# Side-chain swaps in a minibinder against an MmcQ/YjbR family protein

The target was an MmcQ/YjbR family DNA-binding protein from *Amycolatopsis*: MAVLDDVRALGTELERSYPVYVRGRLKFRVGQIVYVAFSADETVMEFAFPKEERAALVAGEPEKFRLPAQSDMRFNWVRAVLAALEPAEAREFVVDAWRMVVPQKVSRAYDLAHPGGPG

The starting design was a 77-residue minibinder: RTFREEFDDNYDEYRDEMRRAAIAERRALAGEGEELDDEELDEEDGALFIESQENVDQFSSLEELIEAMLAEIRRGL

The predicted pose of the binder on its target:
Amino acid sequence: MAVLDDVRALGTELERSYPVYVRGRLKFRVGQIVYVAFSADETVMEFAFPKEERAALVAGEPEKFRLPAQSDMRFNWVRAVLAALEPAEAREFVVDAWRMVVPQKVSRAYDLAHPGGPG
Amino acid sequence: RTFREEFDDNYDEYRDEMRRAAIAERRALAGEGEELDDEELDEEDGALFIESQENVDQFSSLEELIEAMLAEIRRGL
Repeated sequence: MAVLDDVRALGTELERSYPVYVRGRLKFRVGQIVYVAFSADETVMEFAFPKEERAALVAGEPEKFRLPAQSDMRFNWVRAVLAALEPAEAREFVVDAWRMVVPQKVSRAYDLAHPGGPG
Repeated sequence: RTFREEFDDNYDEYRDEMRRAAIAERRALAGEGEELDDEELDEEDGALFIESQENVDQFSSLEELIEAMLAEIRRGL
């Protein structure tokens, strides 16, 4: 069972990443690009995810993953219920979302430094 | 040398140029009486950048990539 504190450190520790609160919601950003956002009650994690793979993800595990709001369906974005995730699983989703907002050389440097993943 | 390699080598500059182009297009489309939340507009532009970055291999220049992004903005997609 994952909670916000299982992933919070990644929002600071991933290269170019910083956390910010916007109207009571925690978000992780690179530059001005949000790649992870949490609901105000901290039970839902929203994150960048390829939209071509999203329908299969949600259909495969509908208790864990949800489609985003209709206004966000056009974006590479998806929702997860944190309590339905394992902590390591949640951390992997955060790192994969971050890969989508950094240069490939930065992503590859991370992989070399973390051959087992985020931990 | 591929455009993907050029994009990665110029990542910050290209991201900033794309963001400026997106802002200009949204302003042109919004018309005069429409109020938009600047924070939400920045988040939408970031989401469009993520889309553009995923599709870089489909293009051969920044000009082509930007035009594709602007077309998405005009469609509301």

The site combined the target's strand residues Ile33, Val34 and Trp77, its Arg74–Asn76 loop, and its Met100–Lys105 segment. The binder approached mainly through the first two of its three helices. All structures, and every gain, loss or neutral effect, were computed estimates rather than measurements. Each candidate was compared with its parent, the best design up to that point.

## p.Asp8Lys/p.Arg15Trp

When p.Asp8Lys/p.Arg15Trp was introduced, predicted binding weakened sharply. In helix 1, Asp8 had hydrogen-bonded to the backbone of target Gln104 and Lys105, while Arg15 lay against target Ile33. The candidate could not be placed reliably. Lysine may have suited its basic surroundings poorly, but neither swap was isolated.

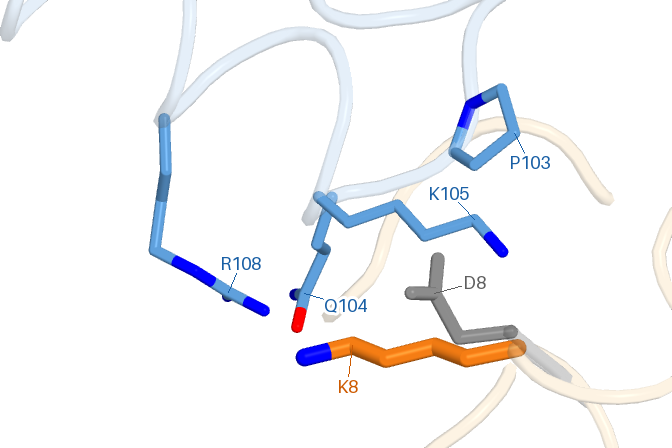
The p.Asp8Lys swap overlaid on the parent's pose, with the old side chain gray, the new one orange, and target Pro103, Gln104 and Lys105 blue. Throughout, dashed lines are the polar contacts of just the one model drawn; the discussion ignores those that don't recur across predictions.

## p.Asp16Glu/p.Ala47Asp

With p.Asp16Glu/p.Ala47Asp, predicted binding went up, and this candidate became the parent. Binder position 16 made no persistent contact either way. In helix 2, Ala47 had rested on target Phe75; in the shifted pose, Asp47 formed backbone-to-backbone hydrogen bonds with target Gln32 and Val34. Such bonds need no carboxylate, so the benefit may have come from the rearrangement.

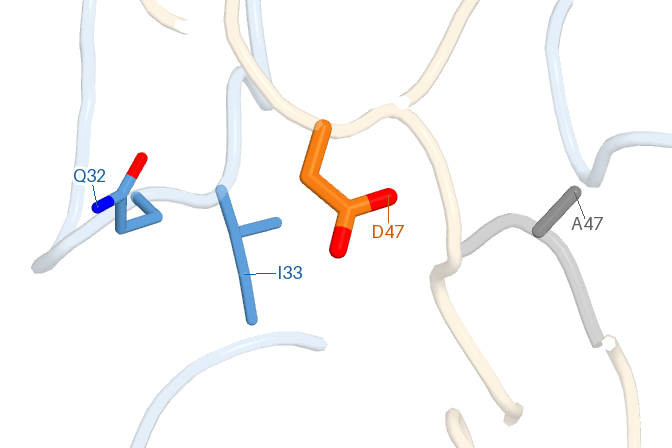
The p.Ala47Asp swap near target Gln32 and Ile33, with the old binder overlaid on the new pose.

## p.Arg15Leu/p.Asp47Ser

The computed effect of p.Arg15Leu/p.Asp47Ser was highly unfavorable for binding. The parent's Arg15 had only grazed target Met100 and Val101, while its Asp47 supplied the backbone bonds. No dependable pose emerged to show which swap mattered.

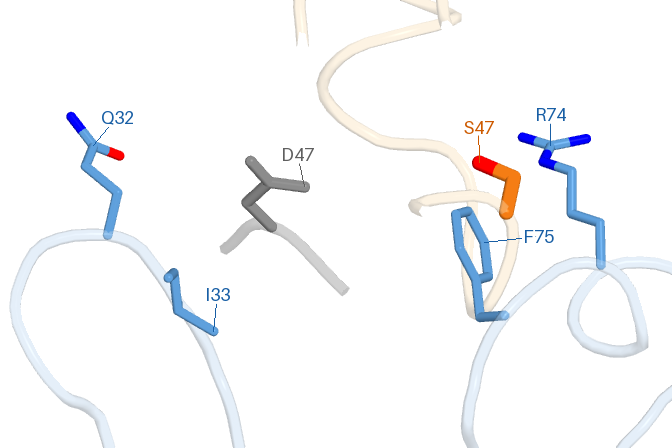
The p.Asp47Ser swap overlaid on the parent's pose, near target Gln32, Ile33 and Phe75.

## p.Tyr11Gly/p.Glu43Gly

Following p.Tyr11Gly/p.Glu43Gly, the design was predicted to bind far more weakly. Binder Tyr11 had covered target Val101–Pro103 and hydrogen-bonded to the backbone there, and the backbone of binder Glu43 had bonded to target Arg29. The candidate had no convincing placement. Glycine removes packing surface and destabilizes helices, so either swap could have contributed.

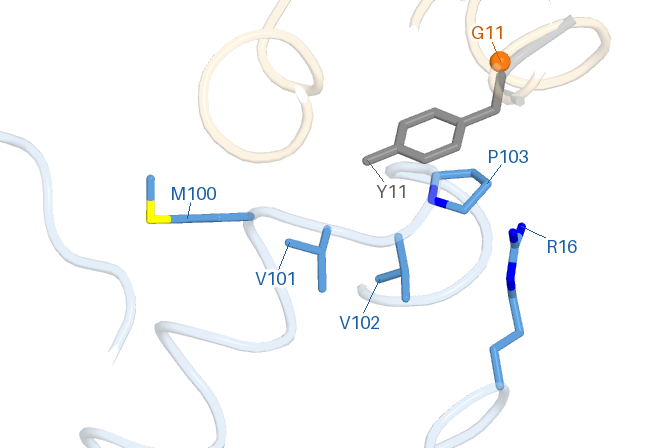
The p.Tyr11Gly swap overlaid on the parent's pose, beside target Met100–Pro103.

## p.Gln53Phe

In the p.Gln53Phe candidate, the modelled association was much weaker than in the parent. Gln53, in helix 2, had hydrogen-bonded to the backbone of target Arg99 and Val102. Phenylalanine is bulkier and lacks the amide, which plausibly explained why no reliable pose remained.

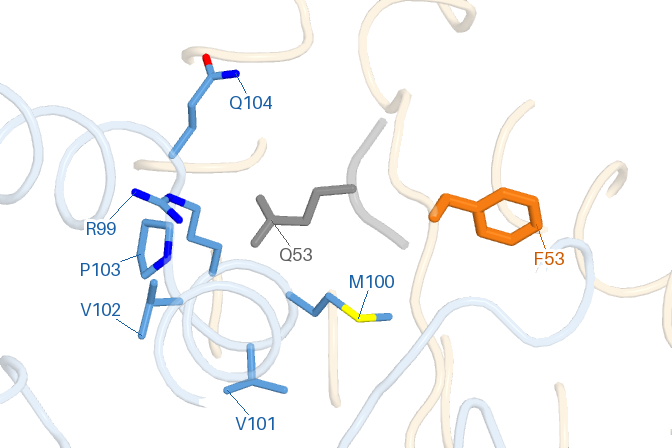
The p.Gln53Phe swap beside target Arg99–Gln104.

## p.Glu54Gln/p.Gln58Arg

The p.Glu54Gln/p.Gln58Arg candidate was expected to bind better than its parent, and replaced it. Neither helix 2 position had held a lasting contact. Now Gln54 brushed target Asn76 and Met100, while binder Arg58 stayed free. The pose shifted, adding salt bridges from binder Glu39 and Glu44 to target Arg23 and Arg74, respectively. A neutral amide may have sat more easily beside methionine, although the swaps were not separated.

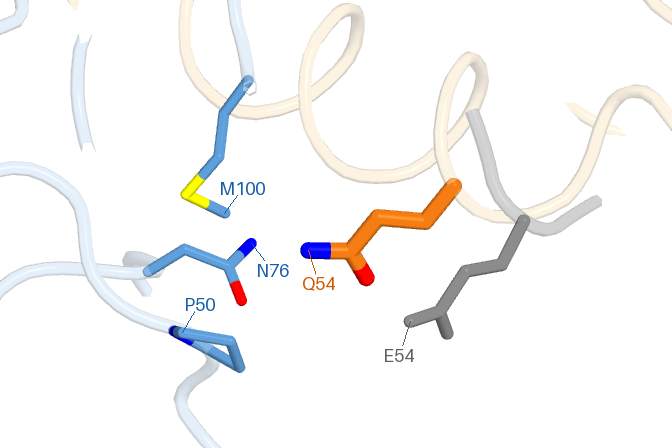
The p.Glu54Gln swap near target Asn76 and Met100, with the old binder overlaid on the new pose.

## p.Asp45Phe

When p.Asp45Phe was introduced, predicted binding improved, and the swap was kept. Asp45 in helix 2 had lacked a stable partner, whereas Phe45 lay against target Ile33. Covering this hydrophobic side chain probably helped, as may a salt bridge gained between binder Glu51 and target Lys51.

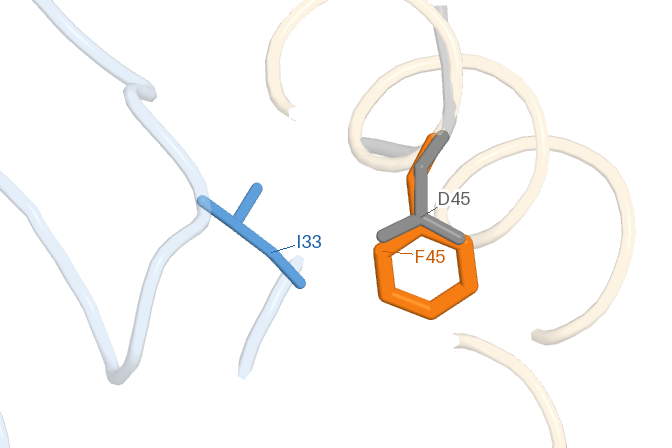
The p.Asp45Phe swap beside target Ile33.

## p.Glu44Pro

With p.Glu44Pro, predicted binding fell steeply. Binder Glu44 had formed a salt bridge with target Arg74 and leaned on Phe75; proline kept only a glancing contact with that ring. Lacking a backbone amide hydrogen, it probably also disturbed helix 2.

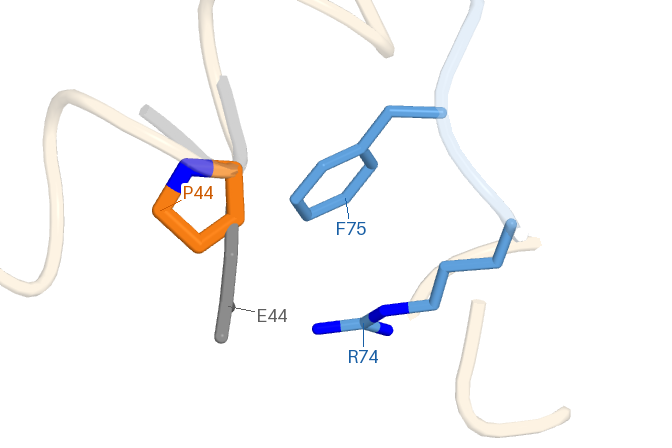
The p.Glu44Pro swap beside target Arg74 and Phe75.

## p.Arg15Pro

The computed effect of p.Arg15Pro on binding was strongly unfavorable. Arginine had packed against target Ile33, whereas proline scarcely reached Gln32 and Ile33. Binder Asp8 also lost contacts with target Gln104 and Lys105, suggesting a disturbance that spread along helix 1.

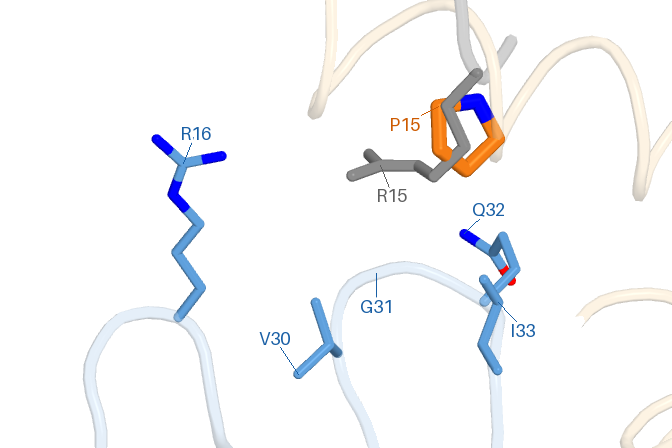
The p.Arg15Pro swap near target Arg16, Gln32 and Ile33.

## p.Asp47Asn

Following p.Asp47Asn, the design was predicted to bind more strongly and became the parent. By this stage binder Asp47 had rested on target Phe75 and hydrogen-bonded to Asn76. Asparagine kept the packing but bonded to target Trp77 instead. An uncharged amide, able to donate and accept hydrogen bonds, may have suited these aromatic surroundings better.

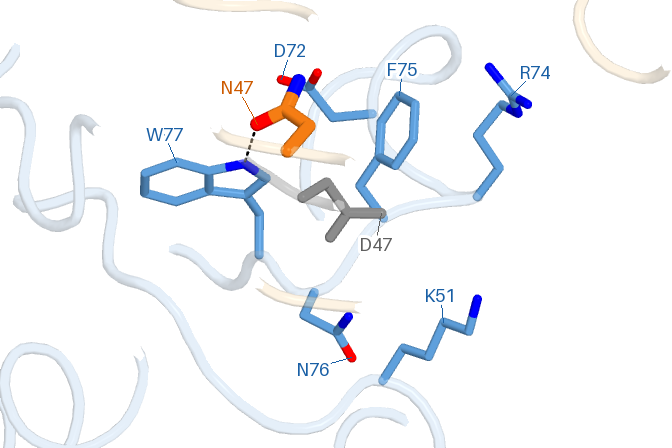
The p.Asp47Asn swap beside target Phe75, Asn76 and Trp77.

## p.Arg15Leu/p.Gln54Glu

In the p.Arg15Leu/p.Gln54Glu candidate, modelled binding was weaker than in the parent. Leucine retained contact with target Ile33 and removed a like-charge approach to target Arg16, while glutamate still met target Met100. The contacts did not explain the loss, though placing a charge against methionine may have been costly.

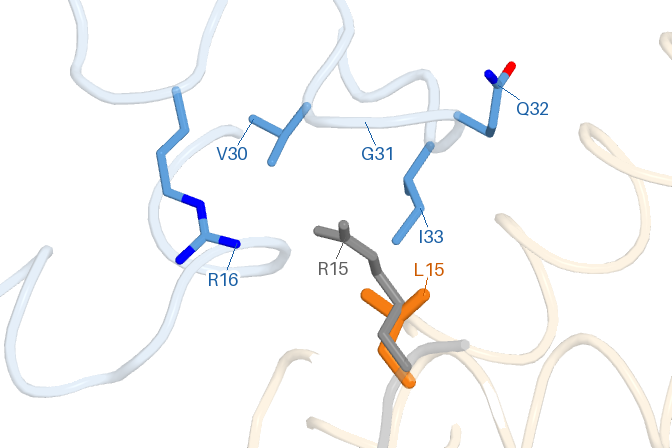
The p.Arg15Leu swap near target Arg16 and Ile33.

## p.Arg4Lys/p.Phe49Met

The p.Arg4Lys/p.Phe49Met candidate was expected to bind on par with the parent, which was retained. In helix 1, Lys4 touched target Gln104 more lightly than arginine had. In helix 2, Met49 preserved the packing against target Ile33, suggesting that another large hydrophobic side chain could serve.

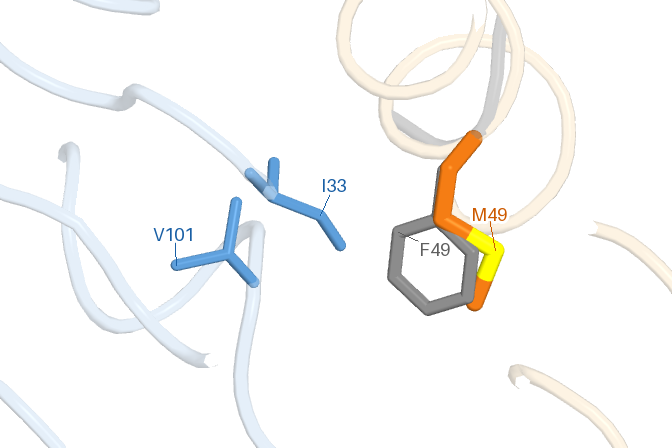
The p.Phe49Met swap near target Ile33 and Val101.

## p.Glu51Phe/p.Glu72Ala

When p.Glu51Phe/p.Glu72Ala was introduced, predicted binding weakened greatly. Binder Glu51 had paired with target Lys51 and hydrogen-bonded to Asn76, which phenylalanine merely skimmed. In helix 3, alanine lost the salt bridge and backbone hydrogen bond from Glu72 to target Arg74. Either lost charge pair could have mattered.

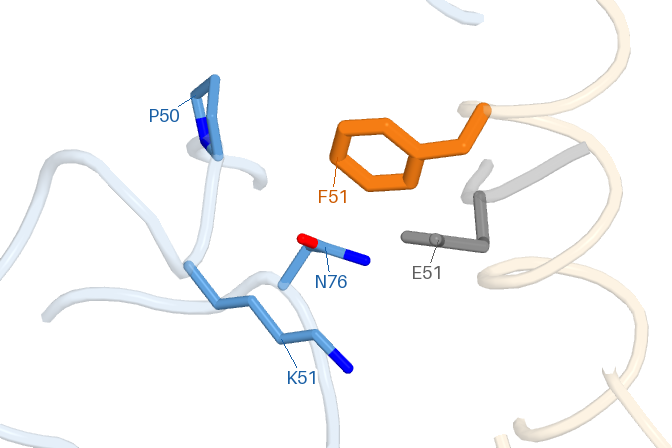
The p.Glu51Phe swap near target Pro50, Lys51 and Asn76.

## p.Asn47Asp/p.Gln54Glu

With p.Asn47Asp/p.Gln54Glu, computed binding dropped far below the parent's. Binder Asp47 stayed on target Phe75 but lacked the bond to Trp77, and binder position 54 lost touch with target Met100. Both swaps turned amides back into acids; the earlier single swap at position 47 suggested that this position explained part of the loss.

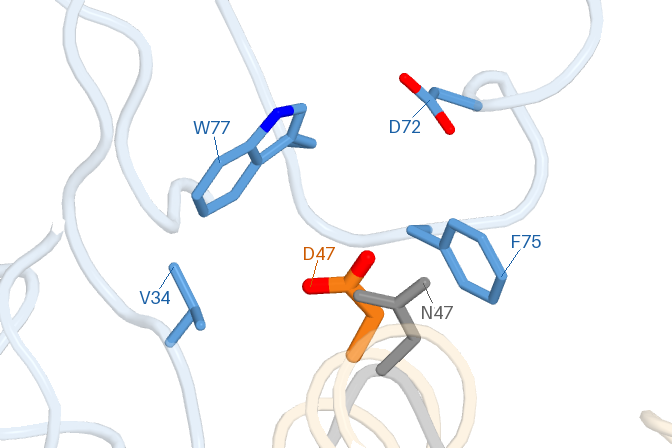
The p.Asn47Asp swap near target Asp72, Phe75 and Trp77.

## p.Phe49Gln

The predicted effect of p.Phe49Gln was very unfavorable for binding. Glutamine still reached target Ile33, but hydrogen bonds from binder Asn47 and Glu72 to target Trp77 and Arg74 disappeared. Since methionine had been tolerated, polarity was a likelier cause than loss of the ring.

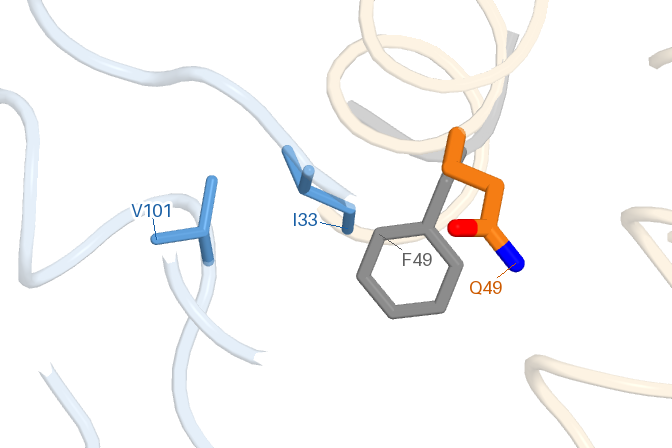
The p.Phe49Gln swap near target Ile33 and Val101.

## p.Glu39Asp

Following p.Glu39Asp, the design was predicted to bind about as strongly as before, and the parent stood. Glu39 in helix 2 had contacted target Val22 and paired with Arg29; the shorter aspartate only grazed target Arg23. Those contacts were apparently dispensable.

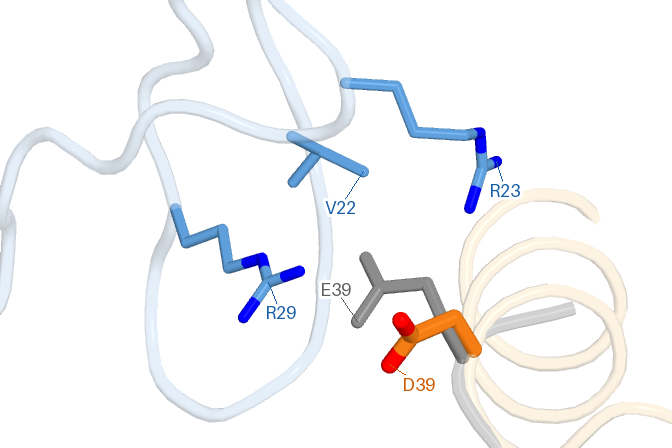
The p.Glu39Asp swap near target Val22, Arg23 and Arg29.

## p.Gly46Ile

In the p.Gly46Ile candidate, modelled binding was weaker than in the parent. Gly46 in helix 2 had hardly touched target Ile33, whereas isoleucine pressed against Ile33 and Val34. However, binder Arg19 lost contact with target Gln32, and binder Glu39 with target Val22 and Arg29. The added bulk may have wedged neighboring surfaces apart.

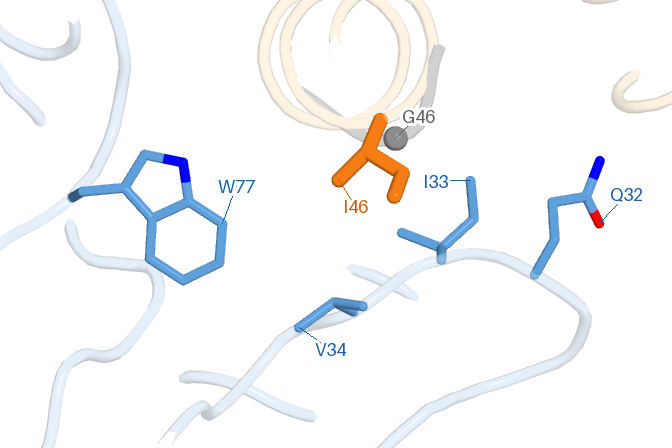
The p.Gly46Ile swap beside target Ile33 and Val34.

## The resulting design and the preferences of the site

The best design carried p.Asp16Glu/p.Asp45Phe/p.Ala47Asn/p.Glu54Gln/p.Gln58Arg and was predicted to bind far better than the start, with a confidently modelled interface.

Its sequence was: RTFREEFDDNYDEYREEMRRAAIAERRALAGEGEELDDEELDEEFGNLFIESQQNVDRFSSLEELIEAMLAEIRRGL

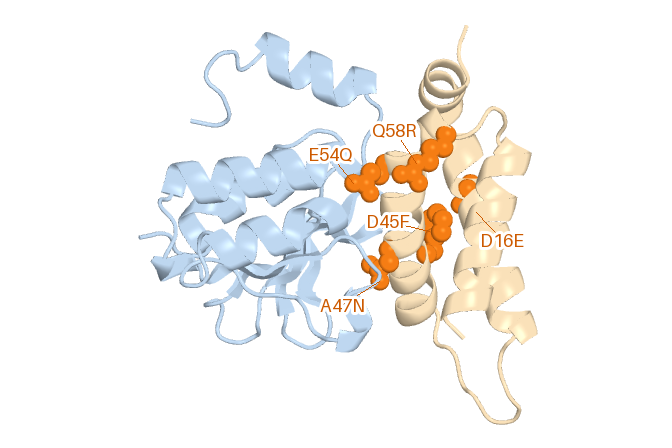
The final complex, with the target pale blue, the binder pale orange, and side chains that differ from the start as orange spheres.

The predictions favored hydrophobic side chains around target Ile33: phenylalanine or methionine at binder position 49, and phenylalanine at 45, although its contact did not persist in the final model. Binder Ile50 also packed there but was never varied. At position 46, glycine fared better than isoleucine.

They also favored amides along helix 2: Asn47 against target Phe75 and Trp77, Gln53 against the backbone around target Val102, and, less certainly, Gln54 beside target Met100. Binder Asp8 and Tyr11 along target Val101–Lys105, and binder Glu51 and Glu72 opposite target Lys51 and Arg74, appeared worth preserving, though each was changed only alongside another swap.

The clearest things to avoid, according to the predictions, were proline at helical binder positions 15 and 44, polar glutamine at 49, and an aromatic ring in place of the hydrogen-bonding amide at 53.